The target is a DUF2383 domain-containing protein from Methanosarcina, and the binder is a nanobody of 116 residues. Structures and binding effects alike are computed, the latter from a model's own scoring of the interface; nothing here is measured.

Target sequence: MTEDMDRIALEGQIKNIQTLIELDEEDIKGYTEDLATQNITEGPHYDETMEIIREKKIHLGELYKKLEILKDETLSSKERILRSLRVC

Starting nanobody: QVQLQESGGGLVQAGGSLRLSCVASGRTLSRMIPVWFRQAPGKERKFVAAIFLEFIDYAESVKGRFTISRDNAKNTVHLQMNSLKPEDTAVYYCHSERRYYQLKYWGKGTQVTVSS

Structure prediction before any mutation:
């Protein structure tokens, strides 16, 4: 029963991380397309948008590291969850 | 948007204690995954403690000295820090693993300074 609870929590966390990855990827695509369609290549708006993209790419890297841990079949469900929370 | 406000830092002598608080607003803390991180000057941000459902985890360097807890009725997470050492000196950040426009959740944090 405890193993079933741990497995359910693990599956939920994997889905949560996958959703966050999809949202970051969509945001990056959207911001990139916004600059391109408006032919914005410099200035305060460009700089602000590129900083948002940079921050999302950093966060995306962290999410992929978390997902790798969560899918590591050499670890128990509890260990996968706890170790993924250590990624910063 | 979730807002997290850390408090309780300060200057203490080695061996002393501090209790950090993190108050969540905008959303209910019970639906979040609270994590404490700390960052010493010029160093990378490091994991301190997390509470996820019934699971609690600590960095090895703080295990036995620090205790994480949550009070969902008050939307607050605590970090009780005992037997403090100079190497615990850092800015302490409260963080949530649940996303909701949280790319800038690393706010100002709360400074903890432990003098020898």

Residues are numbered sequentially along each chain, not by an antibody scheme. Three loops of the nanobody, CDR1, CDR2 and CDR3, usually do most of the binding. The starting design has no reliable predicted placement on the target, so its contacts cannot be read. Each mutant below is built on the parent, meaning the best design so far, and is compared with it.

## Mutant 1: positions 55, 103 and 104

This mutant carries three mutations: aspartate in place of Phe55 in CDR2, and alanine in place of Leu103 and glutamate in place of Lys104, both in CDR3. What the old residues touch is unknown, because the parent has no trustworthy pose.

Predicted affinity is higher, and the mutant becomes the parent. It now has a readable pose. Asp55 forms a salt bridge with the target's Lys78, Ala103 makes a backbone hydrogen bond to Asn16, and Glu104 packs on Leu20 and hydrogen-bonds to His59. A negative charge facing Lys78 probably helps, but the three mutations cannot be separated.

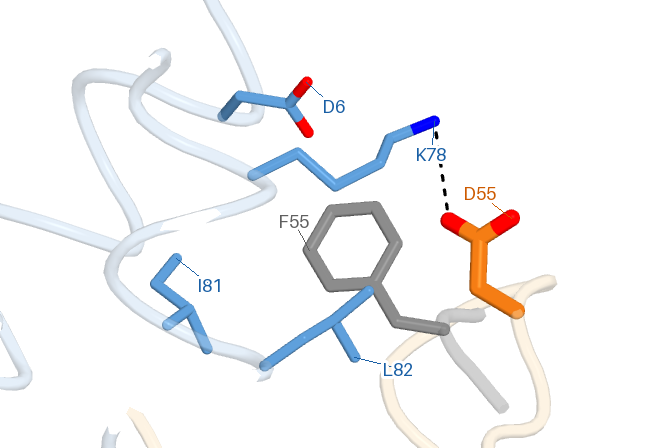
Aspartate (orange) in place of Phe55 (gray), with the target's Asp6, Lys78, Ile81 and Leu82 in blue. Throughout, dashed lines are the polar contacts of just the one model drawn; the text counts only contacts that most of the models share.

## Mutant 2: positions 33 and 55

Valine takes the place of Ile33 in CDR1, and lysine the place of Asp55. In the parent, Ile33 packs on the target's Gln13 and Leu85, while Asp55 pairs with Lys78.

The pair is predicted to be strongly damaging, and the parent stays. The model finds no dependable placement for this mutant. Lysine at 55 would set a positive charge against the target's own Lys78, which is a likely part of the problem; valine is also slightly smaller than isoleucine.

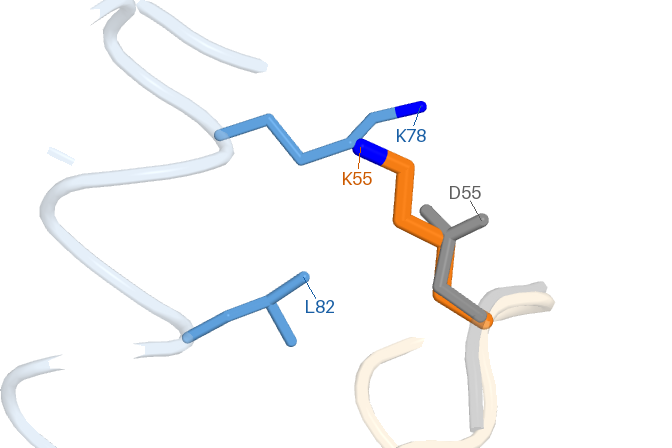
Lysine in place of Asp55, laid onto the parent's pose, near the target's Lys78 and Leu82.

## Mutant 3: positions 55 and 57

Here glutamate replaces Asp55 and tryptophan replaces Asp57, both in CDR2. The two aspartates each hold a salt bridge in the parent, Asp55 with the target's Lys78 and Asp57 with Arg86.

This mutant is expected to be a much weaker binder, so the parent is kept. Again no pose can be trusted. Tryptophan has no charge to offer Arg86, which may explain much of the loss. Glutamate keeps the charge at 55, and the contacts do not show whether its extra length matters.

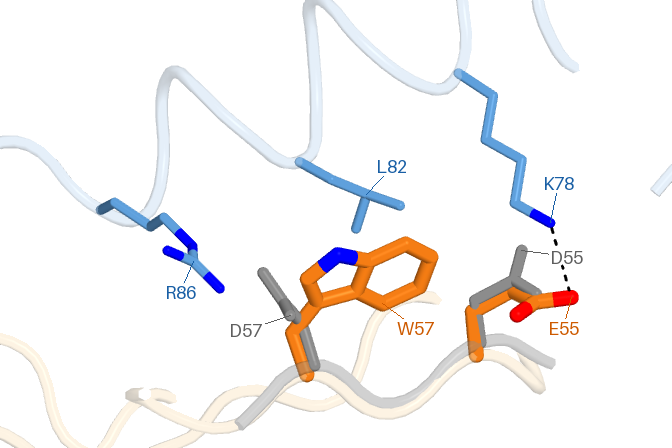
Glutamate in place of Asp55 and tryptophan in place of Asp57, with the target's Lys78, Leu82 and Arg86.

## Mutant 4: positions 52 and 97

The mutations are leucine in place of Phe52 in CDR2 and alanine in place of Glu97 in CDR3. Phe52 packs on the target's Ala9 and Ile81. Glu97 hydrogen-bonds to Gln13 and forms a salt bridge with Lys66.

The mutant comes out behind in the prediction, and the parent remains. The model offers no firm pose to compare. Alanine can neither pair with Lys66 nor hydrogen-bond through its side chain, a plausible cost, though the change at 52 may contribute.

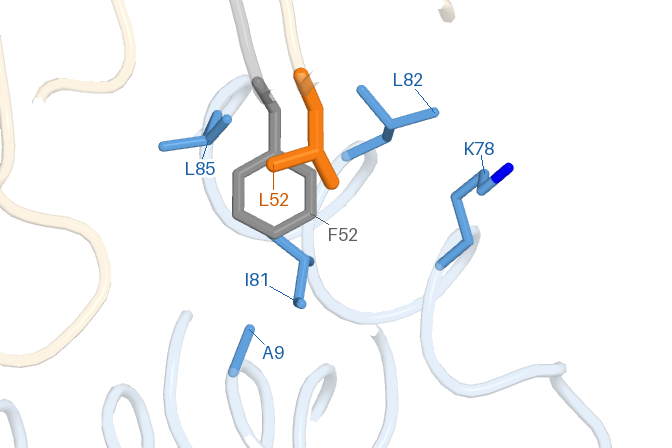
Leucine in place of Phe52, with the target's Ala9, Lys78, Ile81, Leu82 and Leu85.

## Mutant 5: positions 53, 102 and 104

Proline replaces Leu53 in CDR2, while in CDR3 arginine replaces Gln102 and isoleucine replaces Glu104. Leu53 only grazes the target's Asp6. Gln102 packs on Thr19 and gives a backbone hydrogen bond to Asn16; Glu104 packs on Leu20 and hydrogen-bonds to His59.

Computed binding goes down sharply, and the parent is unchanged. The predicted placement is lost. Isoleucine cannot hydrogen-bond to His59 through its side chain, which probably hurts, but three simultaneous mutations leave the blame shared.

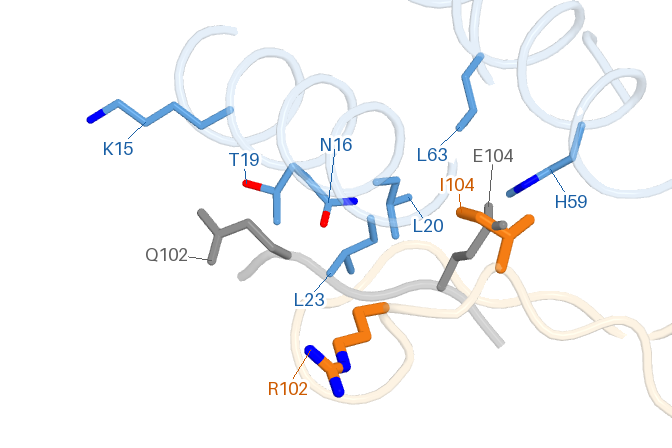
Arginine in place of Gln102 and isoleucine in place of Glu104, laid onto the parent's pose, near the target's Asn16, Thr19, Leu20 and His59.

## Mutant 6: positions 59 and 102

Leucine takes the place of Ala59 in CDR2, and glutamate that of Gln102. Ala59 sits at the edge of the interface, lightly touching the target's Arg86, and Gln102 has the Asn16 and Thr19 contacts already described.

The pair is predicted to be tolerated, with affinity about level, so the parent is retained. Leu59 stays at the edge and Glu102 has no lasting contact. Ile33 loses Gln13, Glu97 loses its hydrogen bond to Gln13, and Ala103 loses Asn16. In exchange, Glu97 packs on Leu85, while Arg98 packs on Leu20 and makes a backbone hydrogen bond to Gln13. These gains may offset the losses.

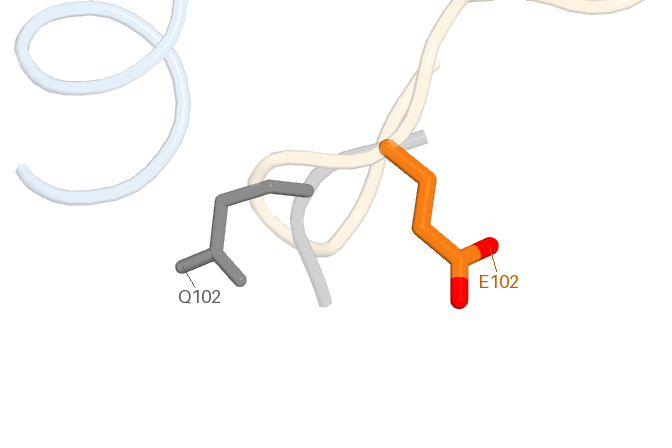
Glutamate in place of Gln102, with the parent binder laid onto the mutant's pose and no target residue close enough to be drawn.

## Mutant 7: positions 52, 99 and 100

Three mutations come together: valine in place of Phe52, tryptophan in place of Arg99 and leucine in place of Tyr100, the last two in CDR3. Phe52 packs on the target's Ala9 and Ile81, Arg99 lies loosely near Gln13, and Tyr100 packs on Ile8 and Ala9.

The mutant is expected to be a weaker binder and is set aside for the parent. Its pose is too uncertain to read. Valine and leucine both lack the aromatic ring they replace, which may weaken packing, but no single mutation can be held responsible.

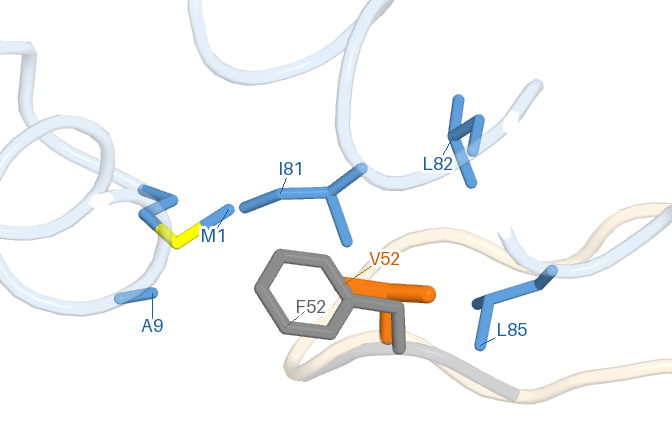
Valine in place of Phe52, with the target's Met1, Ala9, Ile81, Leu82 and Leu85.

## Mutant 8: positions 53 and 59

Tyrosine replaces Leu53 and valine replaces Ala59, both in CDR2. In the parent these are peripheral residues, with slight contact to the target's Asp6 and Arg86 respectively.

Predicted affinity is essentially unchanged, and the parent carries on. Tyr53 now packs on Met5, while Val59 touches Arg86 as lightly as alanine does. One added contact at the rim seems to be worth little here.

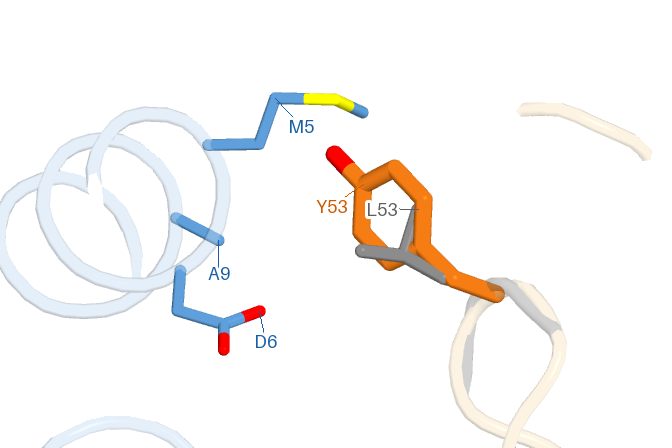
Tyrosine in place of Leu53, with the target's Met5, Asp6 and Ala9.

## Mutant 9: positions 97 and 102

In CDR3, tyrosine takes the place of Glu97 and glycine the place of Gln102. Glu97 has its salt bridge with the target's Lys66 and hydrogen bond to Gln13; Gln102 packs on Thr19 and bonds to Asn16 through its backbone.

The mutant comes out ahead in the prediction and becomes the parent. Tyr97 packs on Ile17, Leu20, Lys66 and Leu85 and hydrogen-bonds to Lys66. Gly102 keeps the backbone bond to Asn16, and the binder's Arg45 gains a salt bridge with Glu62. Tyrosine's larger, aromatic side chain plausibly makes up for the lost charge pair.

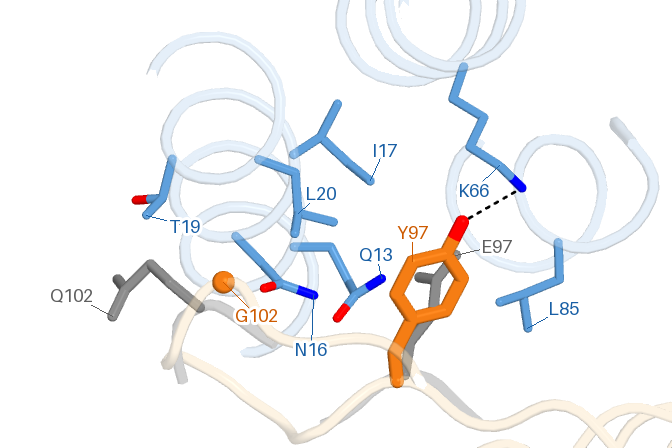
Tyrosine in place of Glu97 and glycine in place of Gln102, with the target's Asn16, Ile17, Leu20, Lys66 and Leu85.

## Mutant 10: positions 52 and 57

Serine replaces Phe52 and glutamine replaces Asp57. Phe52 still packs on the target's Ala9 and Ile81, and Asp57 still holds its salt bridge with Arg86.

The combination is predicted to be highly damaging, and the parent stands. No credible placement survives. Glutamine is polar but uncharged, so it cannot replace the salt bridge to Arg86; how much the smaller serine adds to the loss is unclear.

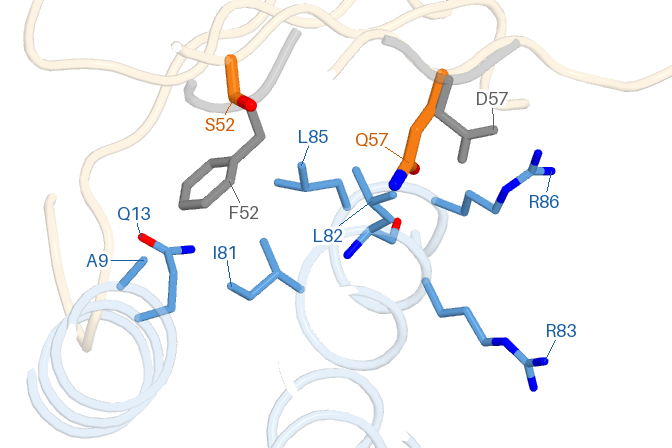
Serine in place of Phe52 and glutamine in place of Asp57, laid onto the parent's pose, near the target's Ala9, Ile81, Leu82 and Arg86.

## Mutant 11: positions 57 and 104

Tryptophan goes in for Asp57 and histidine for Glu104. The old residues supply the salt bridge with the target's Arg86 and, in CDR3, the packing on Leu20 and hydrogen bond to His59.

Computed binding falls by a wide margin, leaving the parent in place. The model cannot seat this mutant with any assurance. Both mutations remove a negative charge, and the one at 57 certainly removes the partner of Arg86, which is the likelier inference for the loss.

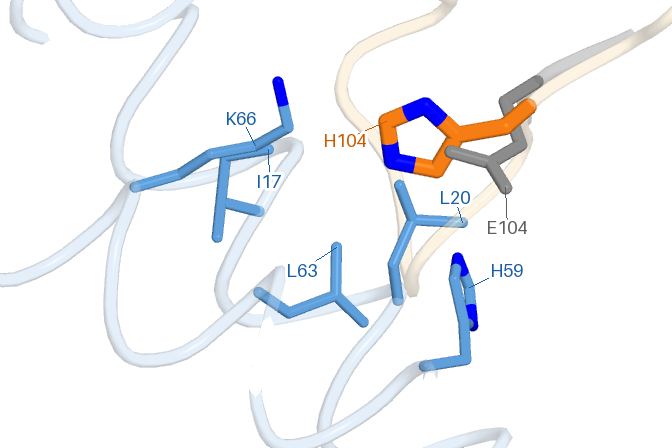
Histidine in place of Glu104, laid onto the parent's pose, near the target's Ile17, Leu20, His59 and Lys66.

## Mutant 12: positions 55 and 100

Tyrosine takes the place of Asp55, and phenylalanine the place of Tyr100. Asp55 packs on the target's Lys78 and Leu82 and pairs with Lys78, but also lies near the like-charged Asp6. Tyr100 packs on Gly12.

The two mutations together are predicted to be advantageous, and this mutant is the new parent. Tyr55 hydrogen-bonds to Asp6 and packs on Asp6, Lys78 and Leu82; Phe100 stays on Gly12. Phe52 gains Leu82, while Phe37 loses Val87 and Ala50 loses Leu85. Replacing a negative charge beside Asp6 with a neutral, polar ring is a reasonable explanation.

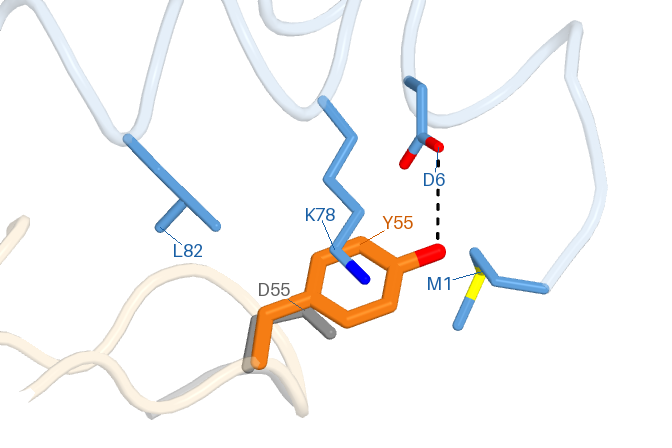
Tyrosine in place of Asp55, with the target's Met1, Asp6, Lys78 and Leu82.

## Mutant 13: positions 53 and 100

Arginine replaces Leu53, and tyrosine returns in place of Phe100. Leu53 barely reaches the target's Asp6, and Phe100 packs on Gly12.

The prediction puts the mutant level with the parent, which is kept. Arg53 forms a salt bridge with Asp6 and packs on Met5, Tyr100 remains on Gly12, and Phe52 loses Leu82. An exposed salt bridge may add little, and the lost packing may cancel it.

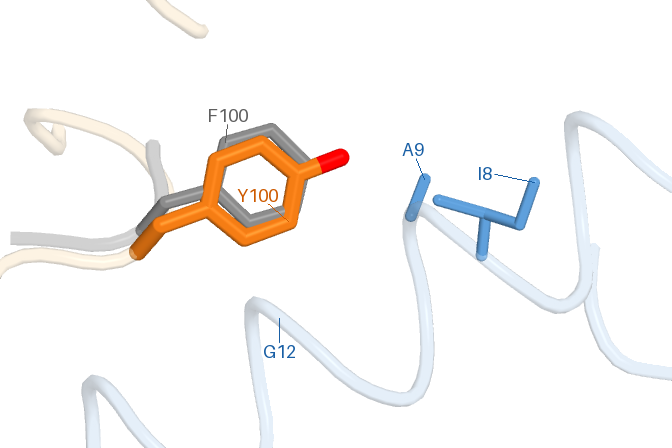
Tyrosine in place of Phe100, with the target's Ile8, Ala9 and Gly12.

## Mutant 14: positions 52 and 55

Both mutations introduce aspartate in CDR2, in place of Phe52 and of Tyr55. Phe52 packs on the target's Ala9, Ile81 and Leu82; Tyr55 hydrogen-bonds to Asp6 and packs on Asp6, Lys78 and Leu82.

This mutant is expected to be a far weaker binder, and the parent holds. Asp55 regains the Lys78 salt bridge and Asp52 keeps only light contact with Ile81 and Leu82. Arg99 gains Asp6 and Ala9, and Arg98 gains Gln13, but Tyr97 loses Ile17 and Leu20, and Phe100 loses Gly12. The lost packing in CDR3 probably outweighs the new charge pairs.

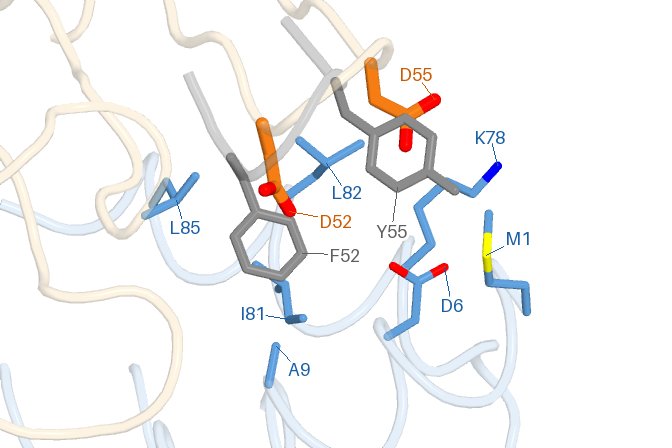
Aspartate in place of both Phe52 and Tyr55, with the target's Asp6, Ala9, Lys78, Ile81 and Leu82.

## Mutant 15: positions 52 and 97

Aspartate replaces Phe52, this time alongside glutamate in place of Tyr97. Phe52 has the same three contacts as before. Tyr97 packs on the target's Gln13, Ile17, Leu20, Lys66 and Leu85 and hydrogen-bonds to Lys66.

Predicted affinity rises, and the mutant becomes the parent. Glu97 restores the salt bridge with Lys66 and the hydrogen bond to Gln13, while Asp52 only skims Ile81 and Leu82. Elsewhere Ile33 gains Gln13, Phe37 gains Val87 and Ala50 gains Leu85. The charge pair with Lys66 and this extra packing may together repay what Tyr97 gives up; the contacts do not show a benefit from Asp52 itself.

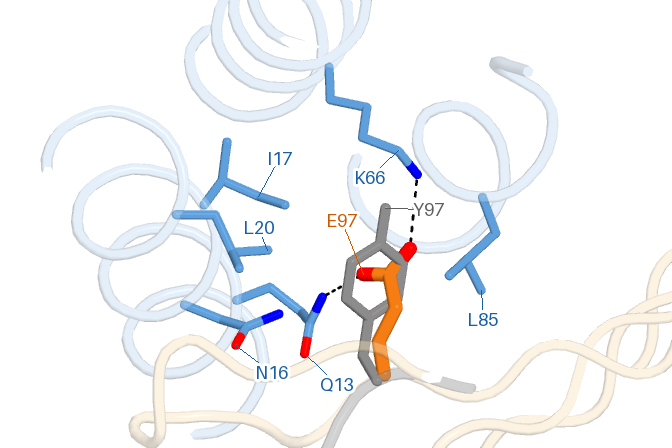
Glutamate in place of Tyr97, with the target's Gln13, Ile17, Leu20, Lys66 and Leu85.

## Mutant 16: positions 53 and 100

Arginine in place of Leu53 and tyrosine in place of Phe100 are tried again, now on the new parent. Leu53 has no lasting contact, whereas Phe100 packs on the target's Gly12 and Lys15 and shares a backbone-to-backbone hydrogen bond with Gly12.

The pair is predicted to be severely damaging, and the parent is unchanged. No secure pose emerges. The same two mutations are neutral on the earlier parent, so the setting matters, but the contacts do not explain why.

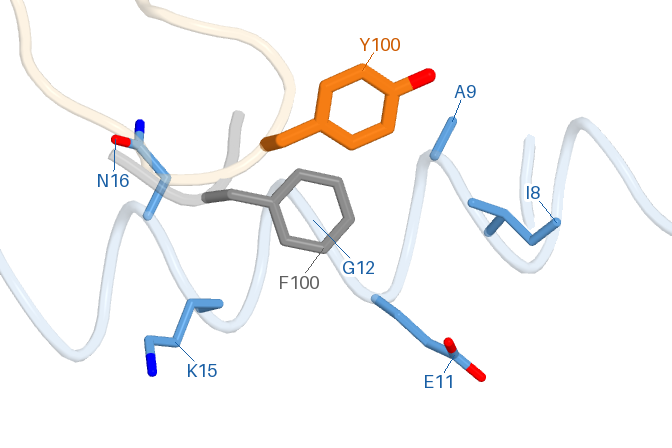
Tyrosine in place of Phe100, laid onto the parent's pose, near the target's Ile8, Ala9, Gly12 and Lys15.

## Mutant 17: positions 54 and 100

Aspartate takes the place of Glu54 in CDR2, and tyrosine that of Phe100. Glu54 just brushes the target's Thr2; Phe100 has the Gly12 and Lys15 contacts above.

The mutant falls far behind in the prediction, and the parent is kept. Asp54 has no stable contact, and Tyr100 moves to Met5, Ile8 and Ala9. Tyr55 loses Asp6, Ile33 loses Gln13, and Asp52 now lies near the like-charged Asp6. Small gains by Phe37 on Arg86 and Glu97 on Leu85 do not seem to compensate for that shift.

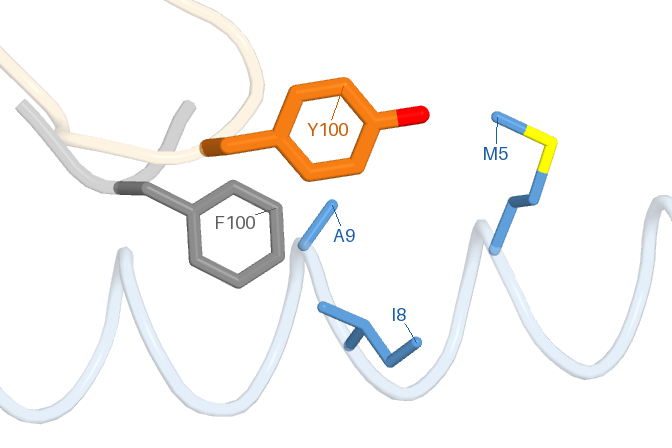
Tyrosine in place of Phe100, with the parent binder laid onto the mutant's pose, near the target's Met5, Ile8 and Ala9.

## The best design

The best design overall is mutant 15, predicted to bind far more strongly than the start and with a confident modelled interface. It differs from the start by Asp52, Tyr55, Phe100, Gly102, Ala103 and Glu104; position 97 is back to its original glutamate.

Best sequence: QVQLQESGGGLVQAGGSLRLSCVASGRTLSRMIPVWFRQAPGKERKFVAAIDLEYIDYAESVKGRFTISRDNAKNTVHLQMNSLKPEDTAVYYCHSERRFYGAEYWGKGTQVTVSS

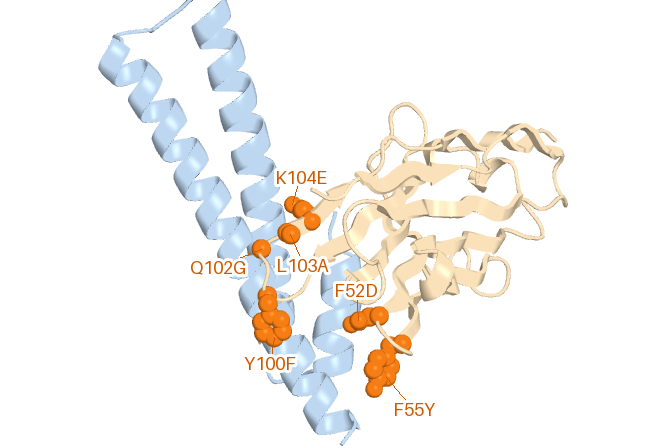
The whole complex, with the target in pale blue, the binder in pale orange and the side chains that differ from the start as orange spheres.

## What this target wants from a binder

The predictions favor matching the target's charges. Position 57 should stay aspartate, facing Arg86: tryptophan and glutamine both appear only in strongly weakened mutants. Position 104 favors glutamate, near Leu20 and His59; isoleucine and histidine fare badly, though always with other mutations. At 97, glutamate and tyrosine each work in some setting, both engaging Lys66, while alanine appears only in a weaker mutant.

Position 55 favors tyrosine, which meets Asp6, Lys78 and Leu82. Aspartate is workable earlier, but lysine and glutamate appear only in failing pairs. Position 100 favors an aromatic side chain, with phenylalanine the safer choice in the final setting. Ile33, Val35, Phe47 and Ala50 form a greasy patch around Leu85, and Arg99 reaches the backbone of Ala9; these are best left alone.

Glycine at 102 and alanine at 103 suffice for backbone hydrogen bonds to Asn16, whereas arginine at 102 occurs in a failing mutant. Position 52 depends on context: aspartate is accepted beside Tyr55 and Glu97, but not in the pair that also puts aspartate at 55. Positions 53 and 59 lie at the rim, where substitutions bring little predicted gain. Since every mutant carries at least two mutations, these lessons are leanings, best checked one mutation at a time.